Editing a nanobody against a Corynebacterium WhiB regulator

The target, a WhiB family transcriptional regulator from Corynebacterium: MSAVMLTEVWQDRAKCLGRPVNDYDLAIGGWKDKRGRAAQLCQGCPVIAECAQDVLEMGVFGLVRAGIWFEGRAPIKQSKHPKTIRLRQLAEGADRG

The starting binder, a nanobody (VHH) of 122 residues: QVQLQESGGGLVQAGGSLRLSCAAAGRTSSIYKMGWFRQAPGKEREFVGTMRWSDGSTYYADSVKGRFIISRDNAKNTVYLQMNSLKPEDTAVYYCAALVPEEPYVFDTIYWGQGTQVTVSS

In silico complex, binder last:
């Protein structure tokens, strides 16, 4: 089989590829430190910037994205909410180093 | 693909009740969570509540907790928002949302309805 024409998508490089969605739903399991758990789940993911940009564009609720737990907030690009500010920082790649 | 259609919005006096419906169509077996959001003029879209599809567990924003109830009808692929003790501050366009993970990705697609207006007069 020759290489099928693949659209290179950043999602194929994500740390979470192939894992159950329940692992990223922190309403499950009674976590007391949801901020820490969210960071751990995405620690080392090579596509954090792309993931953060996707959340800014498409929104999220009820899952961990880009190391952040989004129980019930849909981010808006112009928002001053701390989680949205963090997403913008991640999407710009300011802390990749 | 999932299509969402809200209904049940309208004008209601303060202290009244209203029930919103969100009918889901398409690949509804793929839905992981349903949510309700609202947006008042000049404000950011705000979370109201969510329901995990597999077990019906719910979570609500503090501003509506105890007044709003999310429920579902499994046979109709429909989620409801029962709004009680309505206040003028609840005036907004209400949106239904469905969170659909797309294997092999954990990343989701969020499908939004077009919204239904709720106006609470004093």
């Amino acid at each position: 089989m020759s290489a099928v024409m693949l659209t290179e998508v950043w999602q194929d490089r994500a740390k979470c590829l192939g894992r159950p969605v329940n692992d990223y739903d922190l309403a499950i399991g009674g976590w007391k430190d949801k901020r820490g758990r969210a960071a751990q789940l995405c620690q080392g993911c090579p596509v954090i910037a792309e993931c953060a940009q996707d959340v800014l564009e498409m929104g999220v609720f009820g899952l961990v994205r880009a190391g952040i737990w989004f129980e019930g907030r849909a981010p808006i690009k112009q928002s001053k909410h701390p989680k949205t500010i963090r997403l913008r920082q991640l999407a710009e790649g300011a802390d990749r180093g | 693909q999932v299509q969402l259609q809200e209904s049940g919005g309208g004008l209601v006096q303060a202290g009244g009740s209203l029930r919103l419906s969100c009918a889901a169509a398409g690949r509804t077996s793929s839905i992981y969570k349903m949510g309700w959001f609202r947006q008042a003029p000049g404000k950011e879209r705000e979370f109201v509540g969510t329901m995990r599809w597999s077990d019906g567990s719910t979570y609500y924003a503090d501003s509506v907790k105890g007044r709003f109830i999310i429920s579902r009808d499994n046979a109709k692929n429909t989620v409801y928002l029962q709004m009680n003790s309505l206040k003028p501050e609840d005036t907004a366009v209400y949106y239904c949302a469905a969170l659909v993970p797309e294997e092999p990705y954990v990343f989701d697609t969020i499908y939004w309805g077009q919204g239904t207006q709720v106006t609470v007069s004093s």

Residues are numbered sequentially along each chain, without an antibody numbering scheme. All structures and binding changes here are computed predictions, and none has been measured.

The site mixes charged and hydrophobic surfaces. The nanobody's Y32, K33 and R52, from CDR1 and CDR2, gather around the target's acidic D25. Binder F37, A97, L99 and I110 surround target F61. CDR3 also reaches across the target's W10 to G18 stretch and over to its R65, while the framework meets the target between G72 and S79.

Trial 1. What does Y105->S/D108->Y do to affinity for the target? Result: It is predicted to lower it. In the starting CDR3, Y105 lies against target Q11, D12 and L17 and hydrogen bonds to D12, while D108 forms a salt bridge with target R65. Serine has much less reach and tyrosine has no charge, so both attachments may be disturbed at once. The variant has no reliable modelled pose to check this against. The starting design remains the running best.

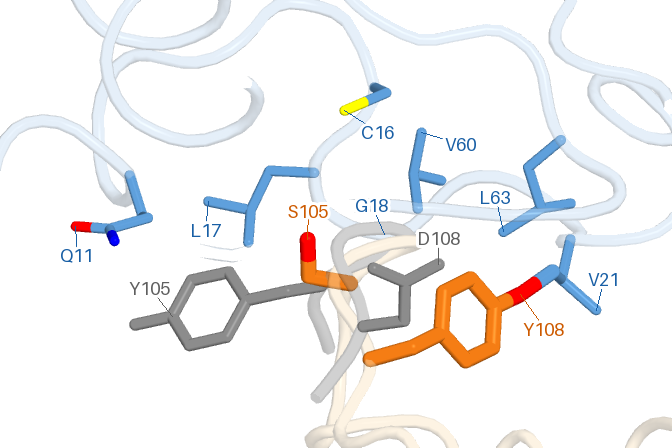
Binder edits Y105->S/D108->Y near target Q11, L17, V60 and L63, with old side chains gray, new ones orange and target residues blue. In every panel, a dashed line is a polar contact in that particular model; the text follows the consensus of the predictions, so the two can differ.

Trial 2. True or false: compared with the running best, T50->F/E103->R changes binding very little. Result: False; predicted binding deteriorates sharply. T50 in CDR2 only grazes target F61, and E103 in CDR3 has no stable partner. The edits add bulk and reverse a charge, but the new side chains cannot be placed with confidence, and the old contacts do not explain the drop. Neither edit is kept.

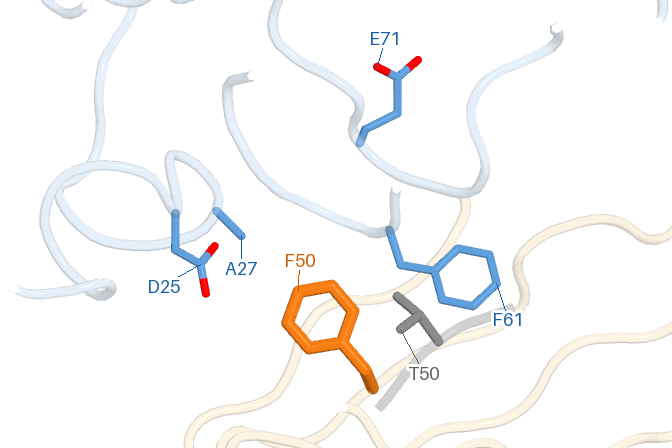
Binder edit T50->F with target D25, A27, F61 and E71.

Trial 3. Is Y32->Q/Y105->T positive, negative or null for affinity? Result: Most likely strongly negative, by the prediction. Binder Y32 in CDR1 rests against target V21 and D25 and hydrogen bonds to N22 and D25. Glutamine can make hydrogen bonds but lacks the flat ring, which may matter here. Threonine also removes the CDR3 ring beside target D12. With no dependable pose, the effects cannot be separated, and the pair is dropped.

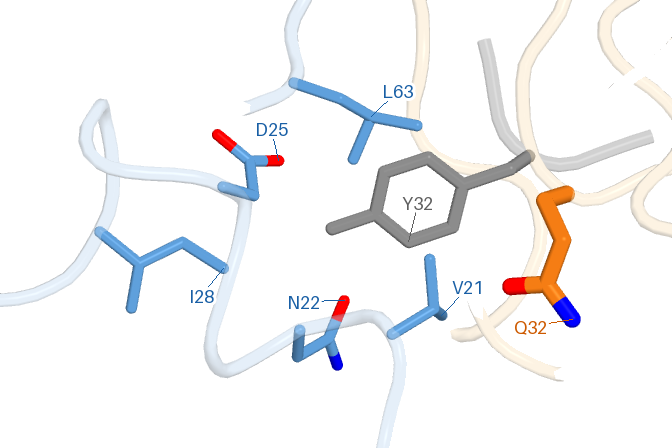
Binder edit Y32->Q with target V21, N22 and D25.

Trial 4. Is binding preserved in the G35->I/F107->D variant? Result: No, it is predicted to be greatly reduced. F107 in CDR3 nestles among target W10, Q11, A14, C16, C51 and R65. Putting a carboxylate into this largely nonpolar pocket would probably be costly. Isoleucine also adds bulk in CDR1, where G35 just brushes target F61. No credible pose emerges, and the running best stays.

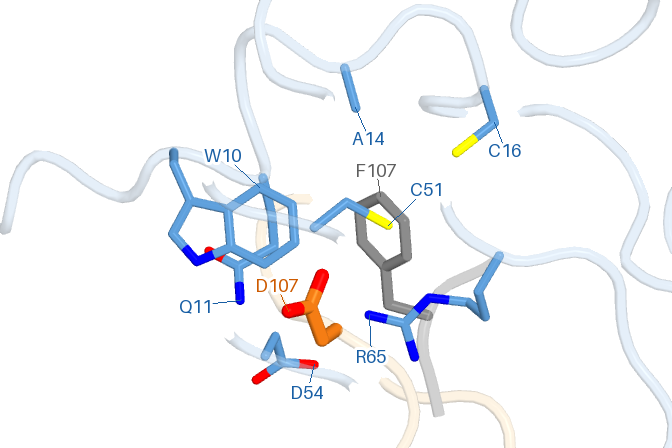
Binder edit F107->D, overlaid on the earlier design's pose, with target W10, A14, C16 and R65.

Trial 5. Does the Y32->D/Y59->T variant outperform the running best? Result: No, it is expected to bind far less well. Aspartate at binder position 32 would put a negative charge beside target D25, replacing a hydrogen bond with likely repulsion. In CDR2, threonine removes the ring that Y59 lays against target E71. The pose is uncertain, so both explanations are inferences, and the edits are discarded.

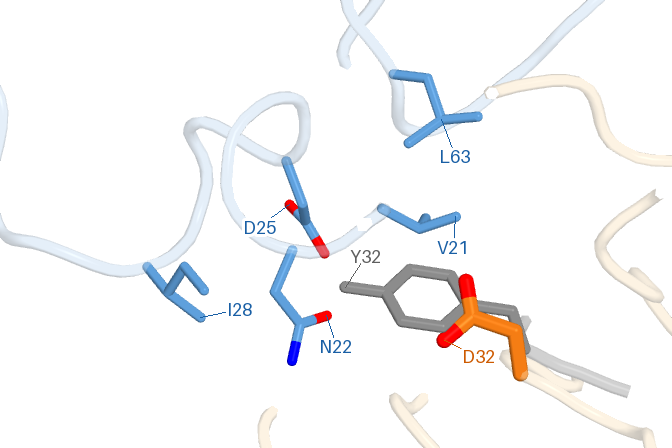
Binder edit Y32->D with target V21, N22, D25 and I28.

Trial 6. What does Y32->D/P104->L do to affinity? Result: It lowers predicted affinity steeply. P104 in CDR3 touches target L17 and shares a backbone hydrogen bond with target G18. Leucine could loosen a turn that proline holds rigid, although the aspartate near target D25 might account for the loss alone. The variant finds no convincing pose and is set aside.

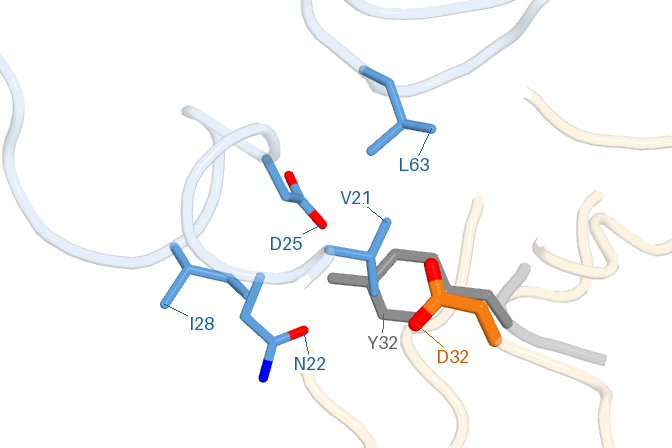
Binder edit Y32->D beside target N22 and D25.

Trial 7. True or false: Y32->D/Y59->F changes binding very little. Result: False; modelled binding deteriorates greatly. Phenylalanine retains the ring that binder Y59 offers to target E71, yet the pose is again unreliable. Y32->D has now fared badly with three different partners, including this mild one. That makes it the likeliest cause, though it is never tested alone. The starting design stands.

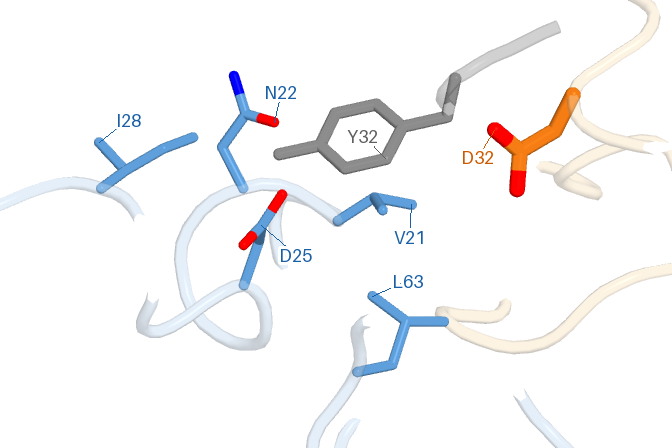
Binder edit Y32->D among target V21, D25 and L63.

Trial 8. Is T50->F/R52->Y positive, negative or null for affinity? Result: Positive, most likely, according to the prediction. In CDR2, F50 now presses against target F61, which threonine hardly reached. Y52 trades arginine's salt bridge with target D25 for a hydrogen bond and keeps the contact with I28. Elsewhere, binder K33 gains a hydrogen bond to the backbone of target F61, and binder D108 lets go of target L63 and R65. Better aromatic packing may outweigh the lost salt bridges. T50->F also appeared in trial 2, so its partner edit seems to matter. This variant becomes the running best.

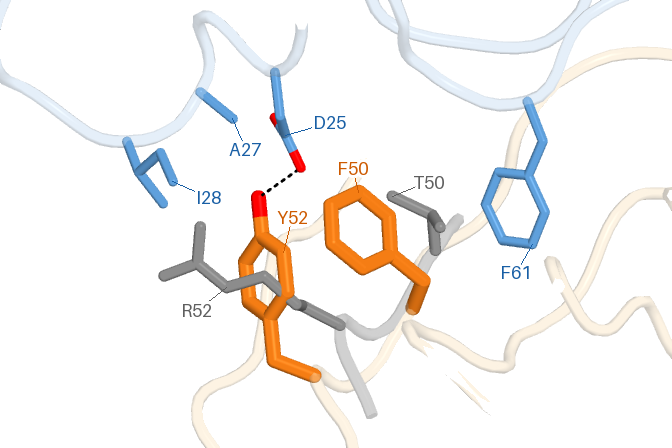
Binder edits T50->F/R52->Y with target D25, A27, I28 and F61.

Trial 9. Is binding preserved in the P101->L/D108->Y variant? Result: It is predicted to be preserved and improved. In CDR3, L101 touches target V21 as proline did. D108 has no lasting contact in the running best, whereas Y108 lies against target V60, L63 and R65 and hydrogen bonds to R65 and the G59 backbone. A ring with a polar tip plausibly suits this mixed patch, although the leucine may contribute too. Binder W112 picks up target A74, while binder P104 loses its bond to target G18 and binder F107 leaves target R65. Both edits are carried forward.

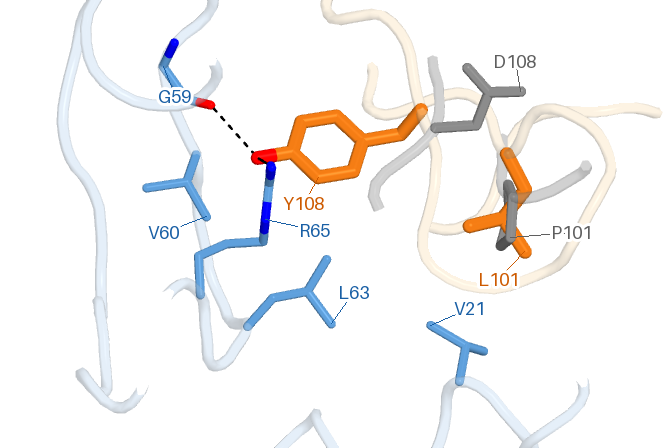
Binder edits P101->L/D108->Y with target V21, G59, V60, L63 and R65.

Trial 10. Does the K33->R/Y59->E variant outperform the running best? Result: No, it underperforms by a wide margin in the prediction. In CDR1, R33 keeps lysine's salt bridge with target D25 and its hydrogen bond to the G62 backbone. The clearer change is in CDR2, where Y59 by now touches target A27 and E71 and hydrogen bonds to E71. Glutamate only skims them. Lost packing and like charges probably hurt, though arginine is not cleared. The pair is dropped.

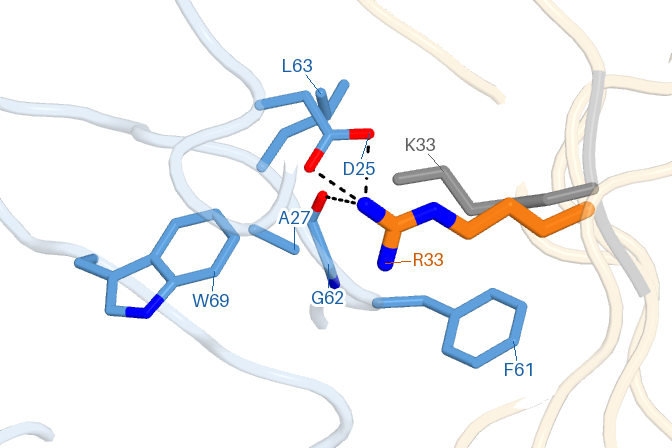
Binder edit K33->R with target D25, F61 and G62.

Trial 11. What does Y32->W/Y52->F do to affinity? Result: It is predicted to lower it substantially. Both binder tyrosines hydrogen bond to target D25, and Y32 also bonds to target N22. The replacements are still aromatic, but neither has a hydroxyl, and tryptophan is bulkier. The pose becomes too uncertain to read, but the outcome suggests that rings alone are not enough around this acid. Both tyrosines stay.

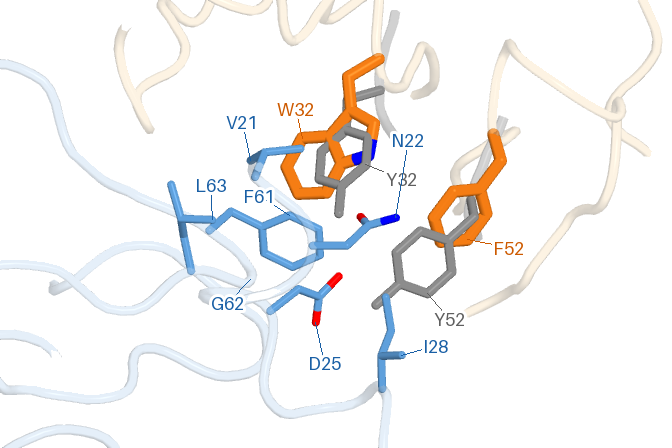
Binder edits Y32->W/Y52->F with target V21, N22, D25 and I28.

Trial 12. True or false: Y105->E/Y108->L changes binding very little. Result: False; computed binding falls a long way. Binder Y105 now only brushes target R19, P20 and V21, and glutamate finds no steady partner. L108 touches target V21 and L63 but gives up tyrosine's hydrogen bonds to G59 and R65 and its contact with V60. Binder L101 and I110 also lose target V21 and G59, respectively. The visible losses point mainly to position 108, without isolating it. The running best is unchanged.

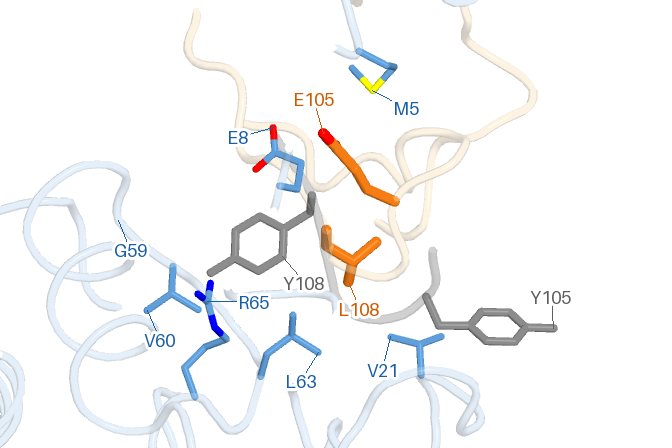
Binder edits Y105->E/Y108->L with target V21, G59, V60, L63 and R65.

Trial 13. Is F50->L/Y108->W positive, negative or null for affinity? Result: The prediction is strongly negative. Leucine removes the CDR2 ring lying against target F61 and G62. Tryptophan brings a larger ring with no hydroxyl to the patch around target G59 and R65. Either could spoil a close fit, and there is no trustworthy pose to tell them apart. Neither is kept.

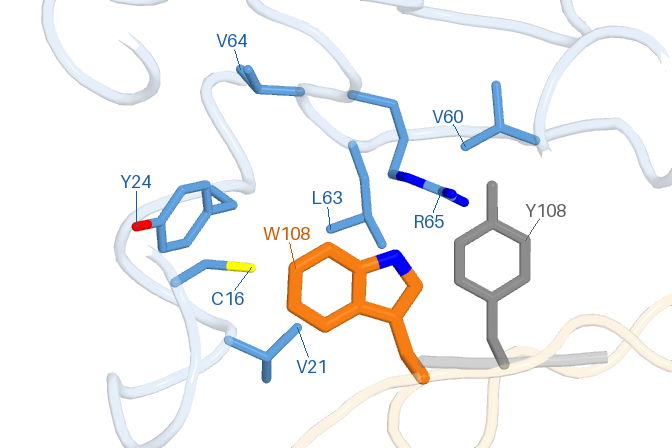
Binder edit Y108->W with target V60, L63, V64 and R65.

Trial 14. Is binding preserved in the Y32->N/K33->W variant? Result: No, predicted binding is much reduced. These CDR1 neighbors both hold target D25, Y32 through a hydrogen bond and K33 through a salt bridge. Asparagine is probably too short to stand in for tyrosine, and tryptophan replaces the positive charge with bulk near target F61 and G62. The pose is unresolved, and the edits are discarded.

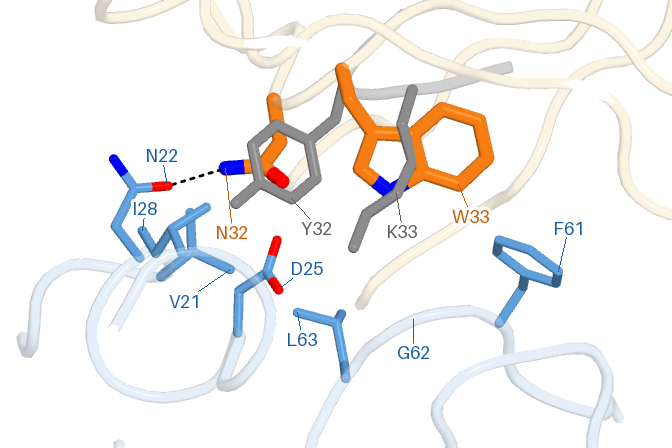
Binder edits Y32->N/K33->W with target N22, D25, F61 and G62.

Trial 15. Does the M34->W/Y59->N variant outperform the running best? Result: No, it is predicted to underperform. Binder M34 in CDR1 makes only glancing contact with target F61, and tryptophan makes no steady contact. N59 loses tyrosine's hold on target E71 and scarcely reaches A27. Binder E44 also parts from target I76 and S79, and binder I110 from target G59. These distant losses suggest a shift in how the nanobody sits, which either edit could cause. The running best stays.

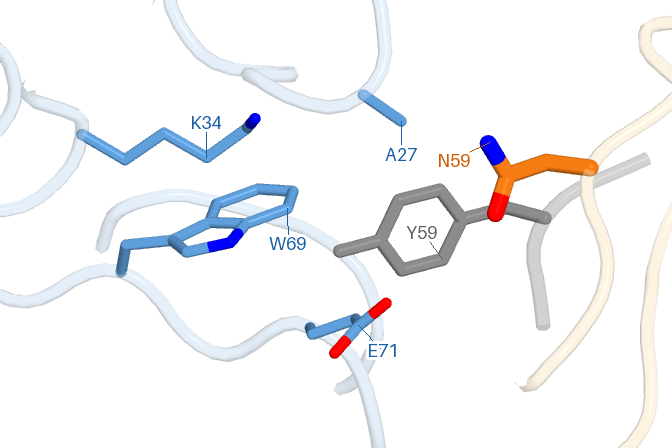
Binder edit Y59->N with target A27, W69 and E71.

Trial 16. What does E103->R/Y105->S do to affinity? Result: It raises predicted affinity. Binder E103 has no regular partner, but R103 forms a salt bridge with target D12 and hydrogen bonds to Q11. The small S105 settles against target C16, R19 and Y24, where tyrosine had only fleeting contacts nearby. Binder P104 regains its backbone bond to target G18, and binder V106 exchanges target C16 for L63. A matching charge and a smaller side chain may together help CDR3 seat itself. Each edit appeared in an earlier losing pair, so their value seems to depend on context. Both are kept.

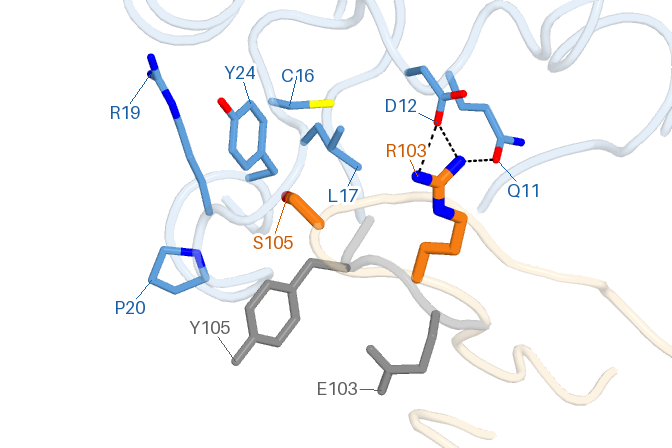
Binder edits E103->R/Y105->S with target Q11, D12, C16, R19 and Y24.

The best design overall carries T50->F/R52->Y/P101->L/E103->R/Y105->S/D108->Y. It is predicted to bind far better than the start, with a confidently modelled interface.

Its sequence: QVQLQESGGGLVQAGGSLRLSCAAAGRTSSIYKMGWFRQAPGKEREFVGFMYWSDGSTYYADSVKGRFIISRDNAKNTVYLQMNSLKPEDTAVYYCAALVLERPSVFYTIYWGQGTQVTVSS

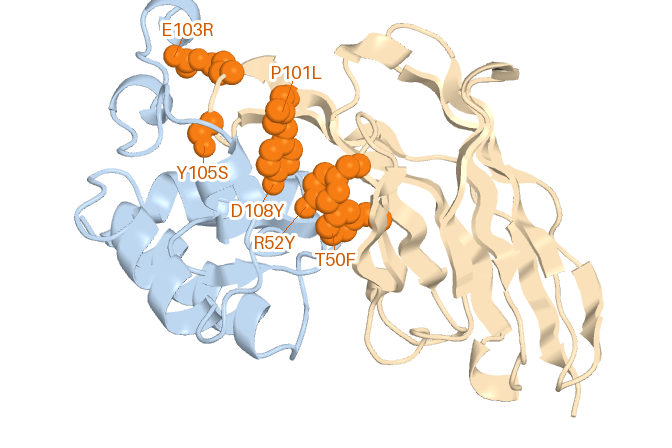
The whole final complex, with the target pale blue, the binder pale orange and side chains that differ from the start as orange spheres.

So what does this target want from a binder? Every edit came in a pair, so the preferences at single positions are inferences. Around target D25, the predictions favor a positive charge and hydroxyl-bearing rings, supplied by binder K33, Y32 and Y52. Target F61 suits a hydrophobic surround, made of binder F37, F47, F50, A97, L99 and I110. Binder Y59 offers both a ring and a hydrogen bond to target E71.

In CDR3, the predictions favor phenylalanine at 107 for the pocket by target W10, A14 and C16, and tyrosine at 108 for the patch spanning target G59, V60, L63 and R65. With those in place and binder L101 against target V21, they favor arginine at 103 facing target D12, together with a small serine at 105, while binder P104 bonds to the target's backbone.

The predictions argue against acidic side chains beside target D25 or E71 or in the pocket by target W10. They also discourage replacing binder Y32, Y59 or Y108, even with another aromatic. Finally, they favor judging edits in combination: four of the six retained edits first appeared in pairs predicted to bind worse.